Q: Target, the enzyme FabZ from Syntrophobacter fumaroxidans: MDIAKIMGYLPHRYPFLLVDRILELTSEEIVGLKNVTINEPFFQGHFPGEPIMPGVLIIEALAQTGGVLAFTLVSDFRGKPIYFMGMDKVRFRKPVRPGDQLILKLKILKRRGPTFKMSAEAFVEEQLVAEAELLATIGAAKSEREA
Starting binder, an antibody Fv with a heavy and a light chain: VH: QVQLPESGPRLVKPSETLSLTCSVSGELTSSSEDELTWIRQHPGKGLEWIGNIVDEVAKLYSPSLKTRLTISIDTSKNQFYLRLNSATAADTAVYYCARSQPYYDDDGDRADLMDVWGQGTTVTVSS VL: DIVMTQSPLSLPVTPGEPASISCRSSQSLLVIEDTNLLDWYLQKPGQSPQLLIYLASNRFSGVPDRFSGSGSGTYFTLKISRVEAEDVGVYYCMQRYELPLTFGQGTKVEIK

Computed backbone of the complex, before any changes:
């Protein structure tokens, strides 16, 4: 799945769209890819002279990748916002730098309609760099839009 | 106008592979948000979802069939395939191909609707 | 799996009279206020299923306004205000709240 199709799933855009390609996608699992380049806007401030990808943006990349899986399963809500309800067991194992390629793996642990709990793992060269459990829901109340 | 004729052997022996082809006539492009779905109808038991393919990559399978089921698409031929291994008498059914596409209402809310169904093809699994 | 239960399973009708079909789900199909992931299909004799009502209450394009859908959560109703001879067939509700997608048993509507 290329970036043009991903943009049909996710509402995120430059500079906050943090997944470049979907490599694998089933009803239960997704694998995404993000190229981490020297041109990322967050390297301007994080950190001058030592570019390191912020750990929270690795989690955001994982969440966006999981969003593609969720929008595959509940396709009526594609393009709607994703609302994070919680994050558990967040660990950062290794720094991520320009030139790294993130492999973003998520699995559904529990689903209730548009609400998903997923395990999330990010890898560089087959080494785990970050992990979390993510709880999120998709969609917005129709009455809020009409108001 | 999209048409979805299904084709394949009408008689399959037990333990053999049930193989069907859905020929998608009309527009099927990589920029399309179309989903292609297999559904079957058992004699006297109504409709059962088998599985579908989303954006040529996501294969969603019924859990009860997942271990025997393969769904695939060849966009160069506009053909959508069903393979069901180890056929049994319980697989006797009419098999439908269906297309889903997005519809938007006045508020911009999206719905993905199975708006086109093929005519169906009857498959019998017996000796 | 979400179980969809239709009632009645057989509905003999007189042309010109109203008809009502119910569909009950084993769990709520409500996702966001006013959105229920439930569709209605009609399979006329010798034909493939055709979409009538989507998201519980919306008529699909070309469906006559004598058809209406209502309900929320776990209980849904399809109504035909004045049955016509062309309305005979088997009516199915379907949920798309979660996989596997599941259908009701069908309600056979026939002229008595």
């Amino acid at each position: 799945m290329d970036i043009a199709k991903i943009m049909g799933y996710l509402p995120h855009r430059y500079p906050f769209l943090l997944v470049d390609r979907i490599l694998e996608l089933t009803s239960e699992e997704i694998v995404g890819l993000k190229n981490v380049t020297i041109n990322e806007p967050f390297f301007q401030g994080h950190f001058p002279g030592e570019p390191i990808m912020p750990g929270v943006l690795i989690i955001e990349a994982l969440a966006q990748t999981g969003g593609v899986l969720a929008f595959t399963l509940v396709s009526d809500f594609r393009g709607k916002p994703i609302y994070f309800m919680g994050m558990d067991k967040v660990r950062f194992r290794k720094p991520v730098r320009p030139g790294d390629q993130l492999i973003l793996k998520l699995k559904i642990l529990k689903r209730r309609g548009p609400t998903f709990k997923m395990s999330a793992e990010a890898f560089v060269e087959e080494q785990l760099v970050a992990e979390a459990e993510l709880l999120a829901t998709i969609g917005a109340a129709k009455s809020e839009r009409e108001a | 106008q999209v048409q979805l004729p299904e084709s394949g052997p009408r008689l399959v022996k037990p333990s053999e592979t049930l193989s069907l082809t859905c020929s998608v006539s009309g527009e099927l492009t990589s920029s399309s948000e179309d989903e292609l779905t297999w559904i079957r109808q058992h004699p006297g038991k109504g409709l059962e979802w088998i599985g579908n393919i989303v954006d040529e990559v996501a294969k969603l399978y019924s859990p009860s069939l997942k271990t025997r089921l393969t769904i695939s698409i060849d966009t160069s031929k506009n053909q959508f395939y069903l393979r069901l291994n180890s056929a049994t008498a319980a697989d006797t059914a009419v098999y439908y191909c269906a297309r889903s596409q997005p519809y938007y209402d006045d508020d911009g809310d999206r719905a993905d609707l199975m708006d086109v169904w093929g005519q169906g093809t009857t498959v019998t699994v017996s000796s | 799996d979400i179980v969809m239960t239709q009632s009645p399973l057989s509905l003999p009708v007189t042309p010109g009279e109203p008809a009502s079909i119910s569909c009950r789900s084993s769990q709520s199909l409500l996702v966001i206020e006013d959105t229920n992931l439930l569709d209605w299909y009609l399979q006329k004799p010798g034909q493939s299923p055709q979409l009538l009502i989507y998201l519980a209450s919306n008529r699909f394009s070309g469906v006559p306004d004598r058809f209406s859908g209502s309900g929320s959560g776990t209980y849904f109703t399809l109504k035909i205000s004045r049955v016509e001879a062309e309305d005979v067939g088997v009516y199915y509700c379907m949920q798309r709240y979660e996989l596997p997608l599941t259908f009701g048993q069908g309600t056979k509507v026939e002229i008595k």
Where on the target does this antibody sit?

A: FabZ is a dehydratase of bacterial fatty acid synthesis. The antibody covers a patch built from several pieces: K5 and Y9 on one helix, T72 on another, the strand around L25, and a loop running from S75 through D76 and F77 to R78. The patch mixes positive charge (K5, R78, K80) with greasy surface (L25, F77). The heavy chain handles most of the charged contacts, while the light chain's first loop, CDR-L1, rests on F77. Numbers run straight along each chain, without an antibody numbering scheme. Structures and binding effects here are all computed, and no experiment has tested them.

Q: Start with heavy L60, in the second heavy loop, CDR-H2. It lies against the target's S27 and T72. Is the binder a worse one after a change from L to E at position 60?

A: Yes, it is predicted to bind worse, so the starting design remains the parent. The variant has no reliable modelled pose, so its contacts can't be compared. A likely reason is that a charged side chain replaces a greasy one where the leucine was simply packed.

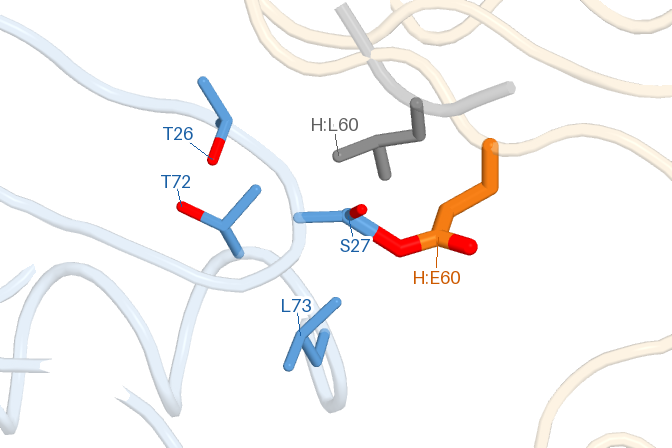
Heavy L60E, with the old side chain in gray, the new one in orange, and the target's T26, S27, T72 and L73 in blue. Throughout, dashed lines are the polar contacts of just the one model drawn; the text follows the consensus of the predictions, so the two can differ.

Q: Now two changes together: heavy D to G at position 107, in the third heavy loop (CDR-H3), and light R to D at position 96, in CDR-L3. D107 has no steady contact with the target, while R96 forms a salt bridge with the target's D76. Does the pair weaken binding?

A: Yes, the prediction is weaker binding, and the parent stays. The model gives no dependable pose here either. Putting an acid at 96 would set negative charge near D76 in place of an attraction, which may be the trouble, but the two changes were never separated.

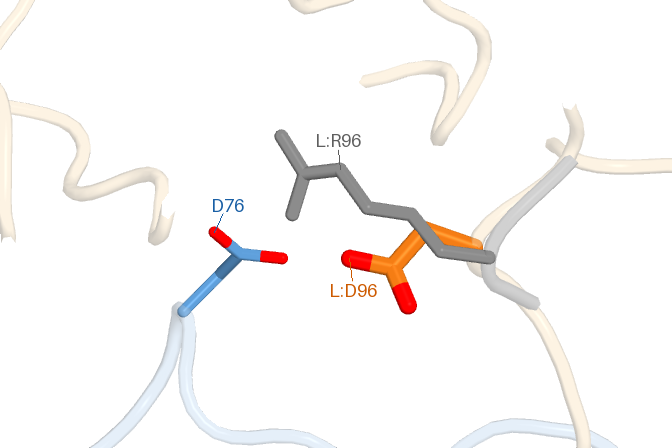
Light R96D, laid onto the earlier design's pose, with the target's D76.

Q: Back to CDR-H2. Heavy V54 packs against the target's T72. Does a change from V to E at position 54 leave binding intact?

A: Yes, and it is predicted to improve it by a large margin, so this variant becomes the parent. E54 forms salt bridges with the target's K5 and R78 and hydrogen-bonds to Y9. There is a trade: heavy E35 loses its own salt bridge with R78, and heavy D55 lets go of Y9. The likely gain is an acid placed between two positive target residues, where valine could offer only packing.

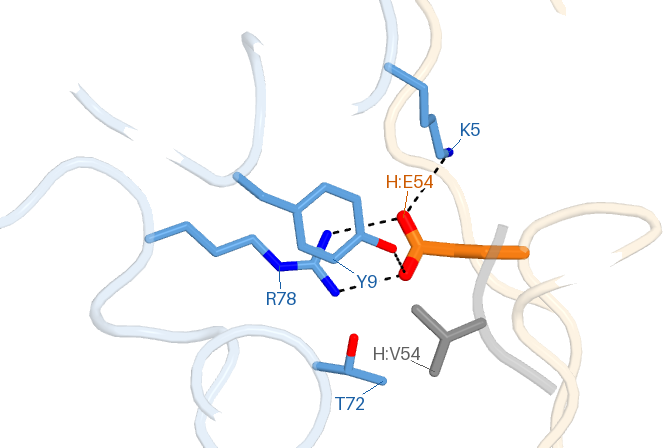
Heavy V54E, with the target's K5, Y9, T72 and R78.

Q: With E54 in place, return to heavy L60, still against S27 and T72. Could a change from L to A at position 60 give the binder a tighter hold on the target?

A: No, a much looser hold is predicted, and the parent is kept. No trustworthy pose comes with it. Alanine is still nonpolar but far smaller, so lost packing is a reasonable inference.

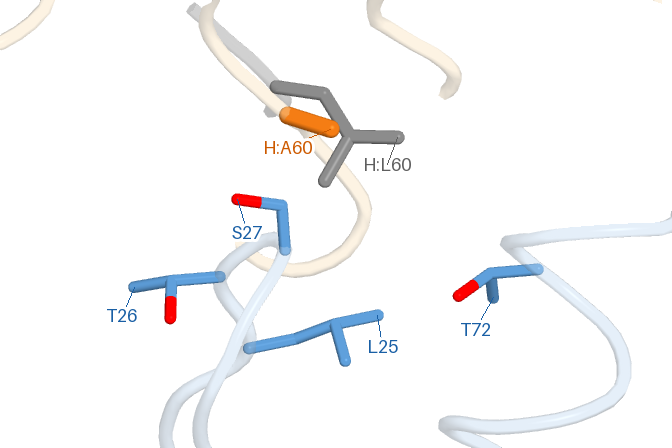
Heavy L60A, with the target's L25, T26, S27 and T72.

Q: Suppose the same leucine went from L to H at position 60. What would happen to binding?

A: It would probably weaken, and by a lot, according to the prediction. The parent is unchanged. Once more the pose is too uncertain to read contacts from. Histidine has some bulk but is more polar than leucine, so size alone may not be enough at this spot.

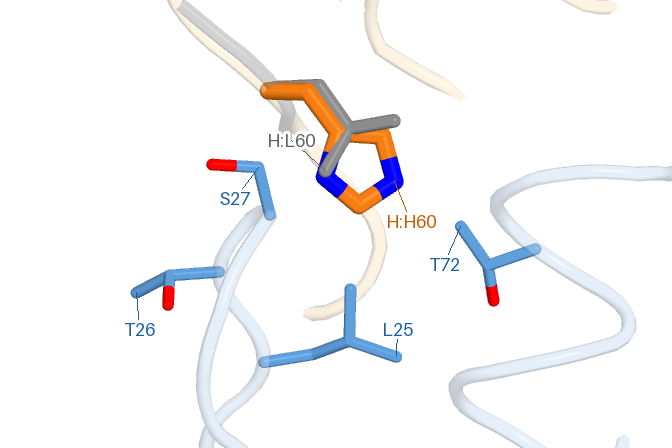
Heavy L60H, laid onto the earlier design's pose, with the target's L25, T26, S27 and T72.

Q: Another pair: heavy E to V at position 54, and heavy D to S at position 112 in CDR-H3. E54 holds K5, R78 and Y9, while D112 hydrogen-bonds to the target's S75 and sits close to D76, a like charge. True or false: this variant would outperform the parent.

A: False, it is predicted to underperform badly, so E54 and D112 both stay. V54 goes back to resting on T72 alone. S112 keeps the hydrogen bond to S75, and its backbone now bonds to D76. The whole pose shifts, and heavy R110 loses its packing on D76. Losing the acid at 54 is a plausible cause, given what V to E did there, but the share owed to 112 is unknown.

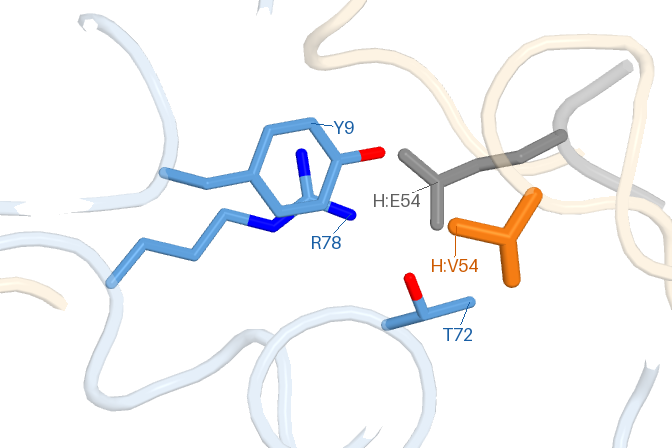
Heavy E54V, with the old binder laid onto the new pose and the target's Y9, T72 and R78.

Q: Heavy A111, also in CDR-H3, only grazes the target's D76. Is the binder a worse one after a change from A to V at position 111?

A: Yes, the model expects it to be far worse, and the parent stands. V111 itself still just grazes D76. The differences are next door: heavy R110 loses its hydrogen bond to the backbone of S75 and its packing on D76, though its backbone picks up a bond to the backbone of F77. Perhaps the bulkier side chain disturbs the loop that positions R110.

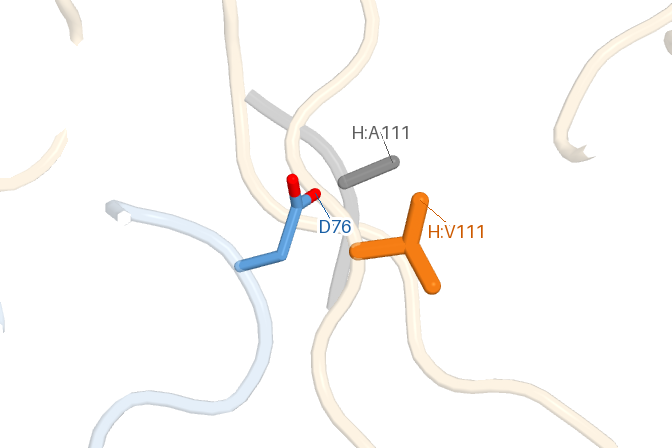
Heavy A111V, with the target's D76.

Q: Then R110 itself. It hydrogen-bonds to the backbone of S75 and packs on D76 and R78, the latter a like charge. Pair heavy R to K at position 110 with light L to I at position 37, a CDR-L1 residue resting on D76 and F77. Does that weaken binding?

A: Yes, considerably, by the prediction, and neither change is carried forward. The variant lacks a reliable pose. Both swaps keep the general character of the side chain, so nothing in the contacts explains the size of the drop, and it can't be assigned to either one.

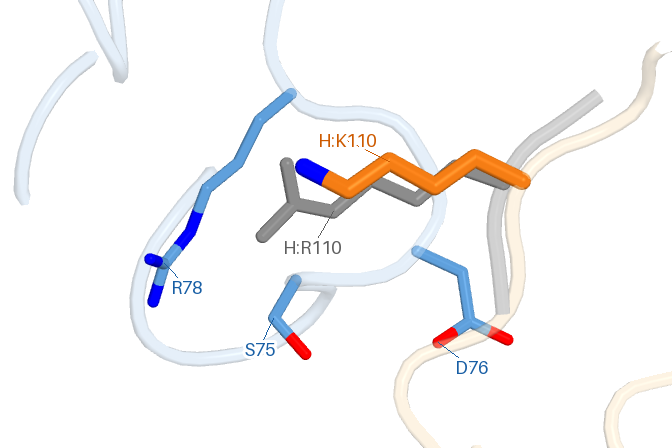
Heavy R110K, with the target's S75, D76 and R78.

Q: Light V31, in CDR-L1, touches F77 and P114 of the target. Does a change from V to L at position 31 leave binding intact?

A: Yes, and it is predicted to improve it, so L31 joins E54 in the new parent. L31 still covers F77 and P114 and now reaches V74 and G113 too. The larger greasy side chain probably covers more of this mostly nonpolar surface.

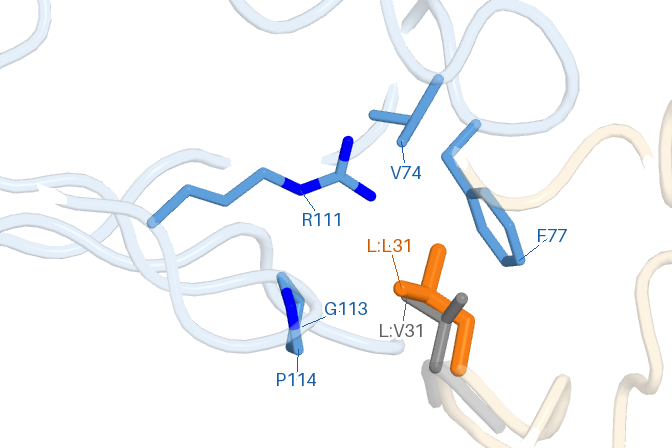
Light V31L, with the target's V74, F77, R111, G113 and P114.

Q: In CDR-H2, heavy V57 lies along the target strand, against I22, L23 and E24. Could a change from V to N at position 57 give the binder a tighter hold?

A: No, a looser hold is predicted, and V57 stays. N57 forms a backbone-to-backbone hydrogen bond with L25, and E35 regains its salt bridge with R78, but the packing on the strand is gone and E54 loses its salt bridge with K5. Swapping a greasy side chain for a polar one is the likely cost.

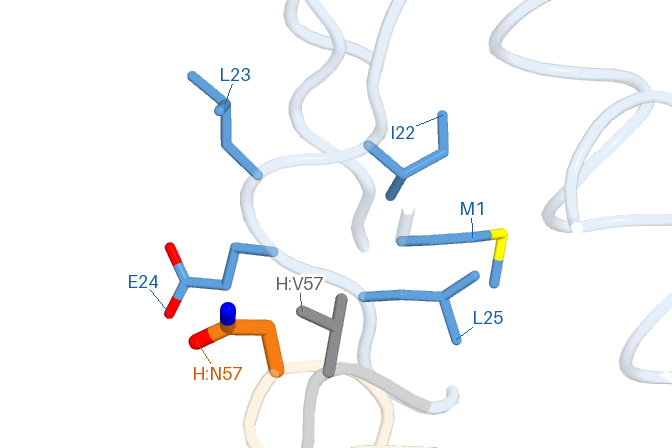
Heavy V57N, with the target's M1, I22, L23, E24 and L25.

Q: Heavy S32, in CDR-H1, contacts K5 through a hydrogen bond from its own backbone. Suppose it went from S to T at position 32. What would happen?

A: Probably little change at all, on the model's estimate, and the parent is kept. T32 holds the same backbone bond and adds a little packing on K5. Since the main contact doesn't depend on the side chain, a near-neutral result makes sense.

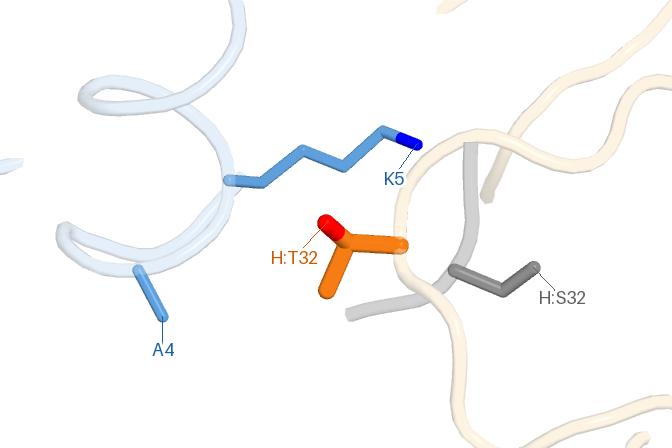
Heavy S32T, with the target's A4 and K5.

Q: Heavy K59, in CDR-H2, has only slight contact with the target's L25 and T26. True or false: a change from K to T at position 59 would outperform the parent.

A: False, the two are predicted to tie, so K59 remains. T59 has the same slight contact. Around it, D55 gains a hydrogen bond to the backbone of M1 while E54 loses its salt bridge with K5. The lysine side chain seems to have little work to do here.

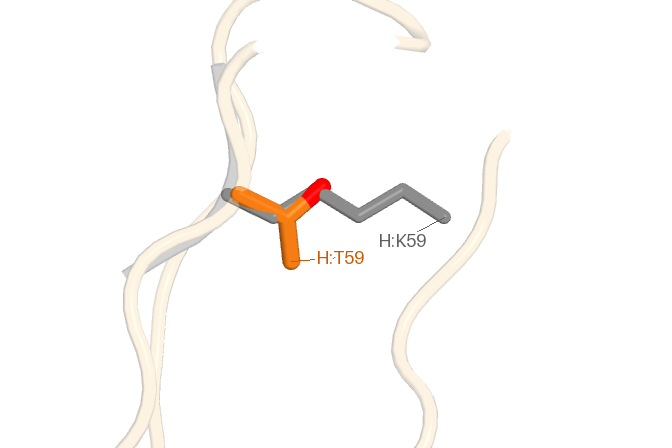
Heavy K59T, with no target residue close enough to be drawn.

Q: Light L37 now packs on F77. Is the binder a worse one after a change from L to Y at position 37?

A: Yes, it is expected to bind worse, and the parent stays. Y37 covers both D76 and F77, so its own contacts look no poorer. However, light T35 loses F77 and light L99 loses L73. The larger ring may be crowding its neighbours.

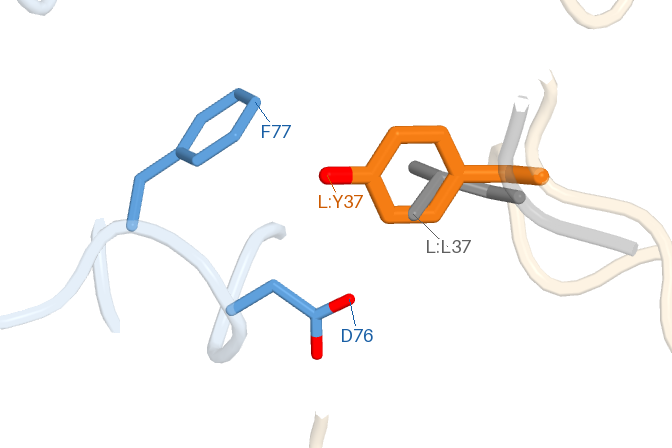
Light L37Y, with the target's D76 and F77.

Q: What about heavy V to N at position 57 and heavy K to T at position 59 in the same variant? V57 packs on I22, L23 and E24, and K59 has little contact. Does the pair weaken binding?

A: Yes, and the predicted loss is large, so the parent keeps both residues. No dependable pose results. V to N at position 57 was harmful alone and K to T at position 59 was neutral alone, so the asparagine likely accounts for at least part of the loss. Why the pair fares so poorly isn't visible.

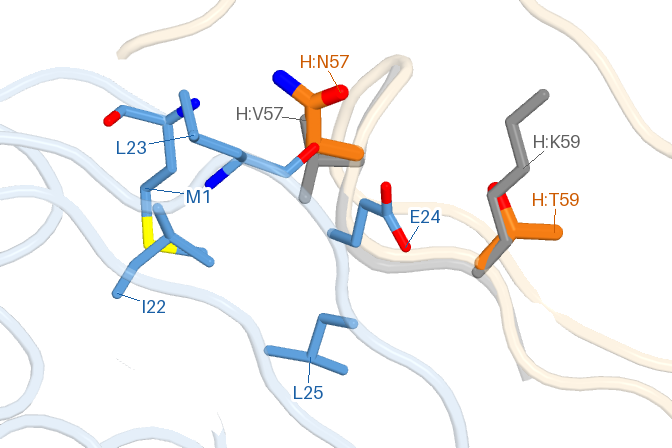
Heavy V57N and K59T, laid onto the earlier design's pose, with the target's M1, I22, L23, E24 and L25.

Q: Heavy D55, in CDR-H2, lies against K5. Does a change from D to Y at position 55 leave binding intact?

A: No, the prediction is that it impairs binding, and D55 stays. Y55 still packs on K5, and nearby A58 and L60 even gain contacts, with L25 and T26. What goes missing is a negative charge beside a lysine, which is the likely reason.

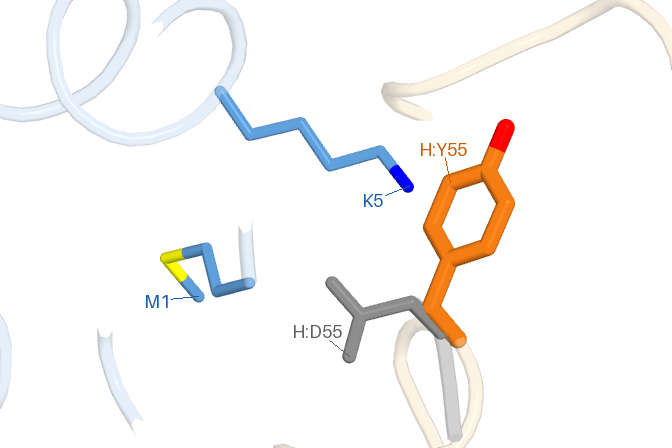
Heavy D55Y, with the target's M1 and K5.

Q: Heavy D109, in CDR-H3, makes a salt bridge with the target's K80. Could a change from D to N at position 109 give a tighter hold?

A: No, the hold is predicted to stay similar, and the parent is unchanged. N109 merely brushes K80. The salt bridge is lost at almost no predicted cost, so it probably contributes little.

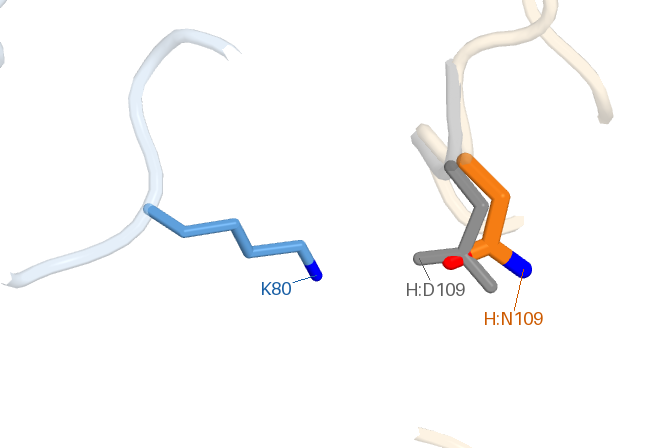
Heavy D109N, with the target's K80.

Q: Suppose heavy E went to P at position 54 and heavy Q to A at position 101, in CDR-H3. E54 is the residue bonded to K5, R78 and Y9, and Q101 has no steady contact with the target. What would happen to binding?

A: It would likely improve, by the prediction, and both changes enter the parent. P54 keeps only a backbone hydrogen bond to K5. With the glutamate gone, E35 takes up the salt bridge with R78, and D55 packs on M1 and hydrogen-bonds to its backbone. Neighbouring acids may therefore cover part of the lost charge. A101 still makes no steady contact, and the two changes were not tested apart.

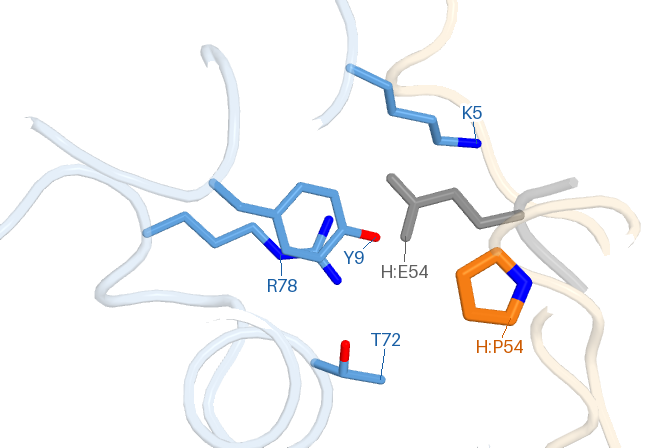
Heavy E54P, with the target's K5, Y9, T72 and R78.

Q: Which design stands as the best, and how does it compare with the start?

A: The last parent does, with P54 and A101 in the heavy chain and L31 in the light chain. It is predicted to bind far better than the starting antibody. Its sequence: VH: QVQLPESGPRLVKPSETLSLTCSVSGELTSSSEDELTWIRQHPGKGLEWIGNIPDEVAKLYSPSLKTRLTISIDTSKNQFYLRLNSATAADTAVYYCARSAPYYDDDGDRADLMDVWGQGTTVTVSS VL: DIVMTQSPLSLPVTPGEPASISCRSSQSLLLIEDTNLLDWYLQKPGQSPQLLIYLASNRFSGVPDRFSGSGSGTYFTLKISRVEAEDVGVYYCMQRYELPLTFGQGTKVEIK

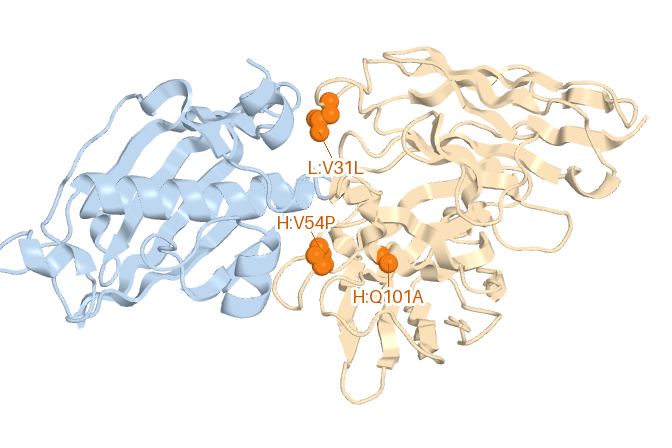
The whole final complex, with the target in pale blue, the binder in pale orange, and the side chains that differ from the start as orange spheres.

Q: So what does this target want from a binder?

A: The predictions favor greasy side chains of the right size where the target is greasy. Heavy position 60 wants leucine: glutamate, alanine and histidine all fared worse. Heavy 57 wants valine along the strand, not asparagine. Light 31 does better with leucine than valine over F77 and P114, while light 37 favors leucine over tyrosine.

Around K5 and R78, the predictions favor negative charge. Heavy D55 should stay acidic rather than become tyrosine. At heavy 54, glutamate beats valine, yet proline, tested along with A101, ranks higher still, with E35 holding R78. Charge at 54 itself is thus helpful but not essential.

In CDR-H3, keep position 111 small, since valine there costs a lot. Keeping R110, D112 and light R96 is the cautious choice, though each was changed only alongside another residue, so their individual worth is unproven. Heavy 32, 59 and 109 tolerate the single swaps tried, which makes them weaker places to look for gains. Above all, avoid polar or undersized replacements at the packed positions, and don't judge a change by its own contacts alone: at 111 and 37, the visible losses fall on the neighbours.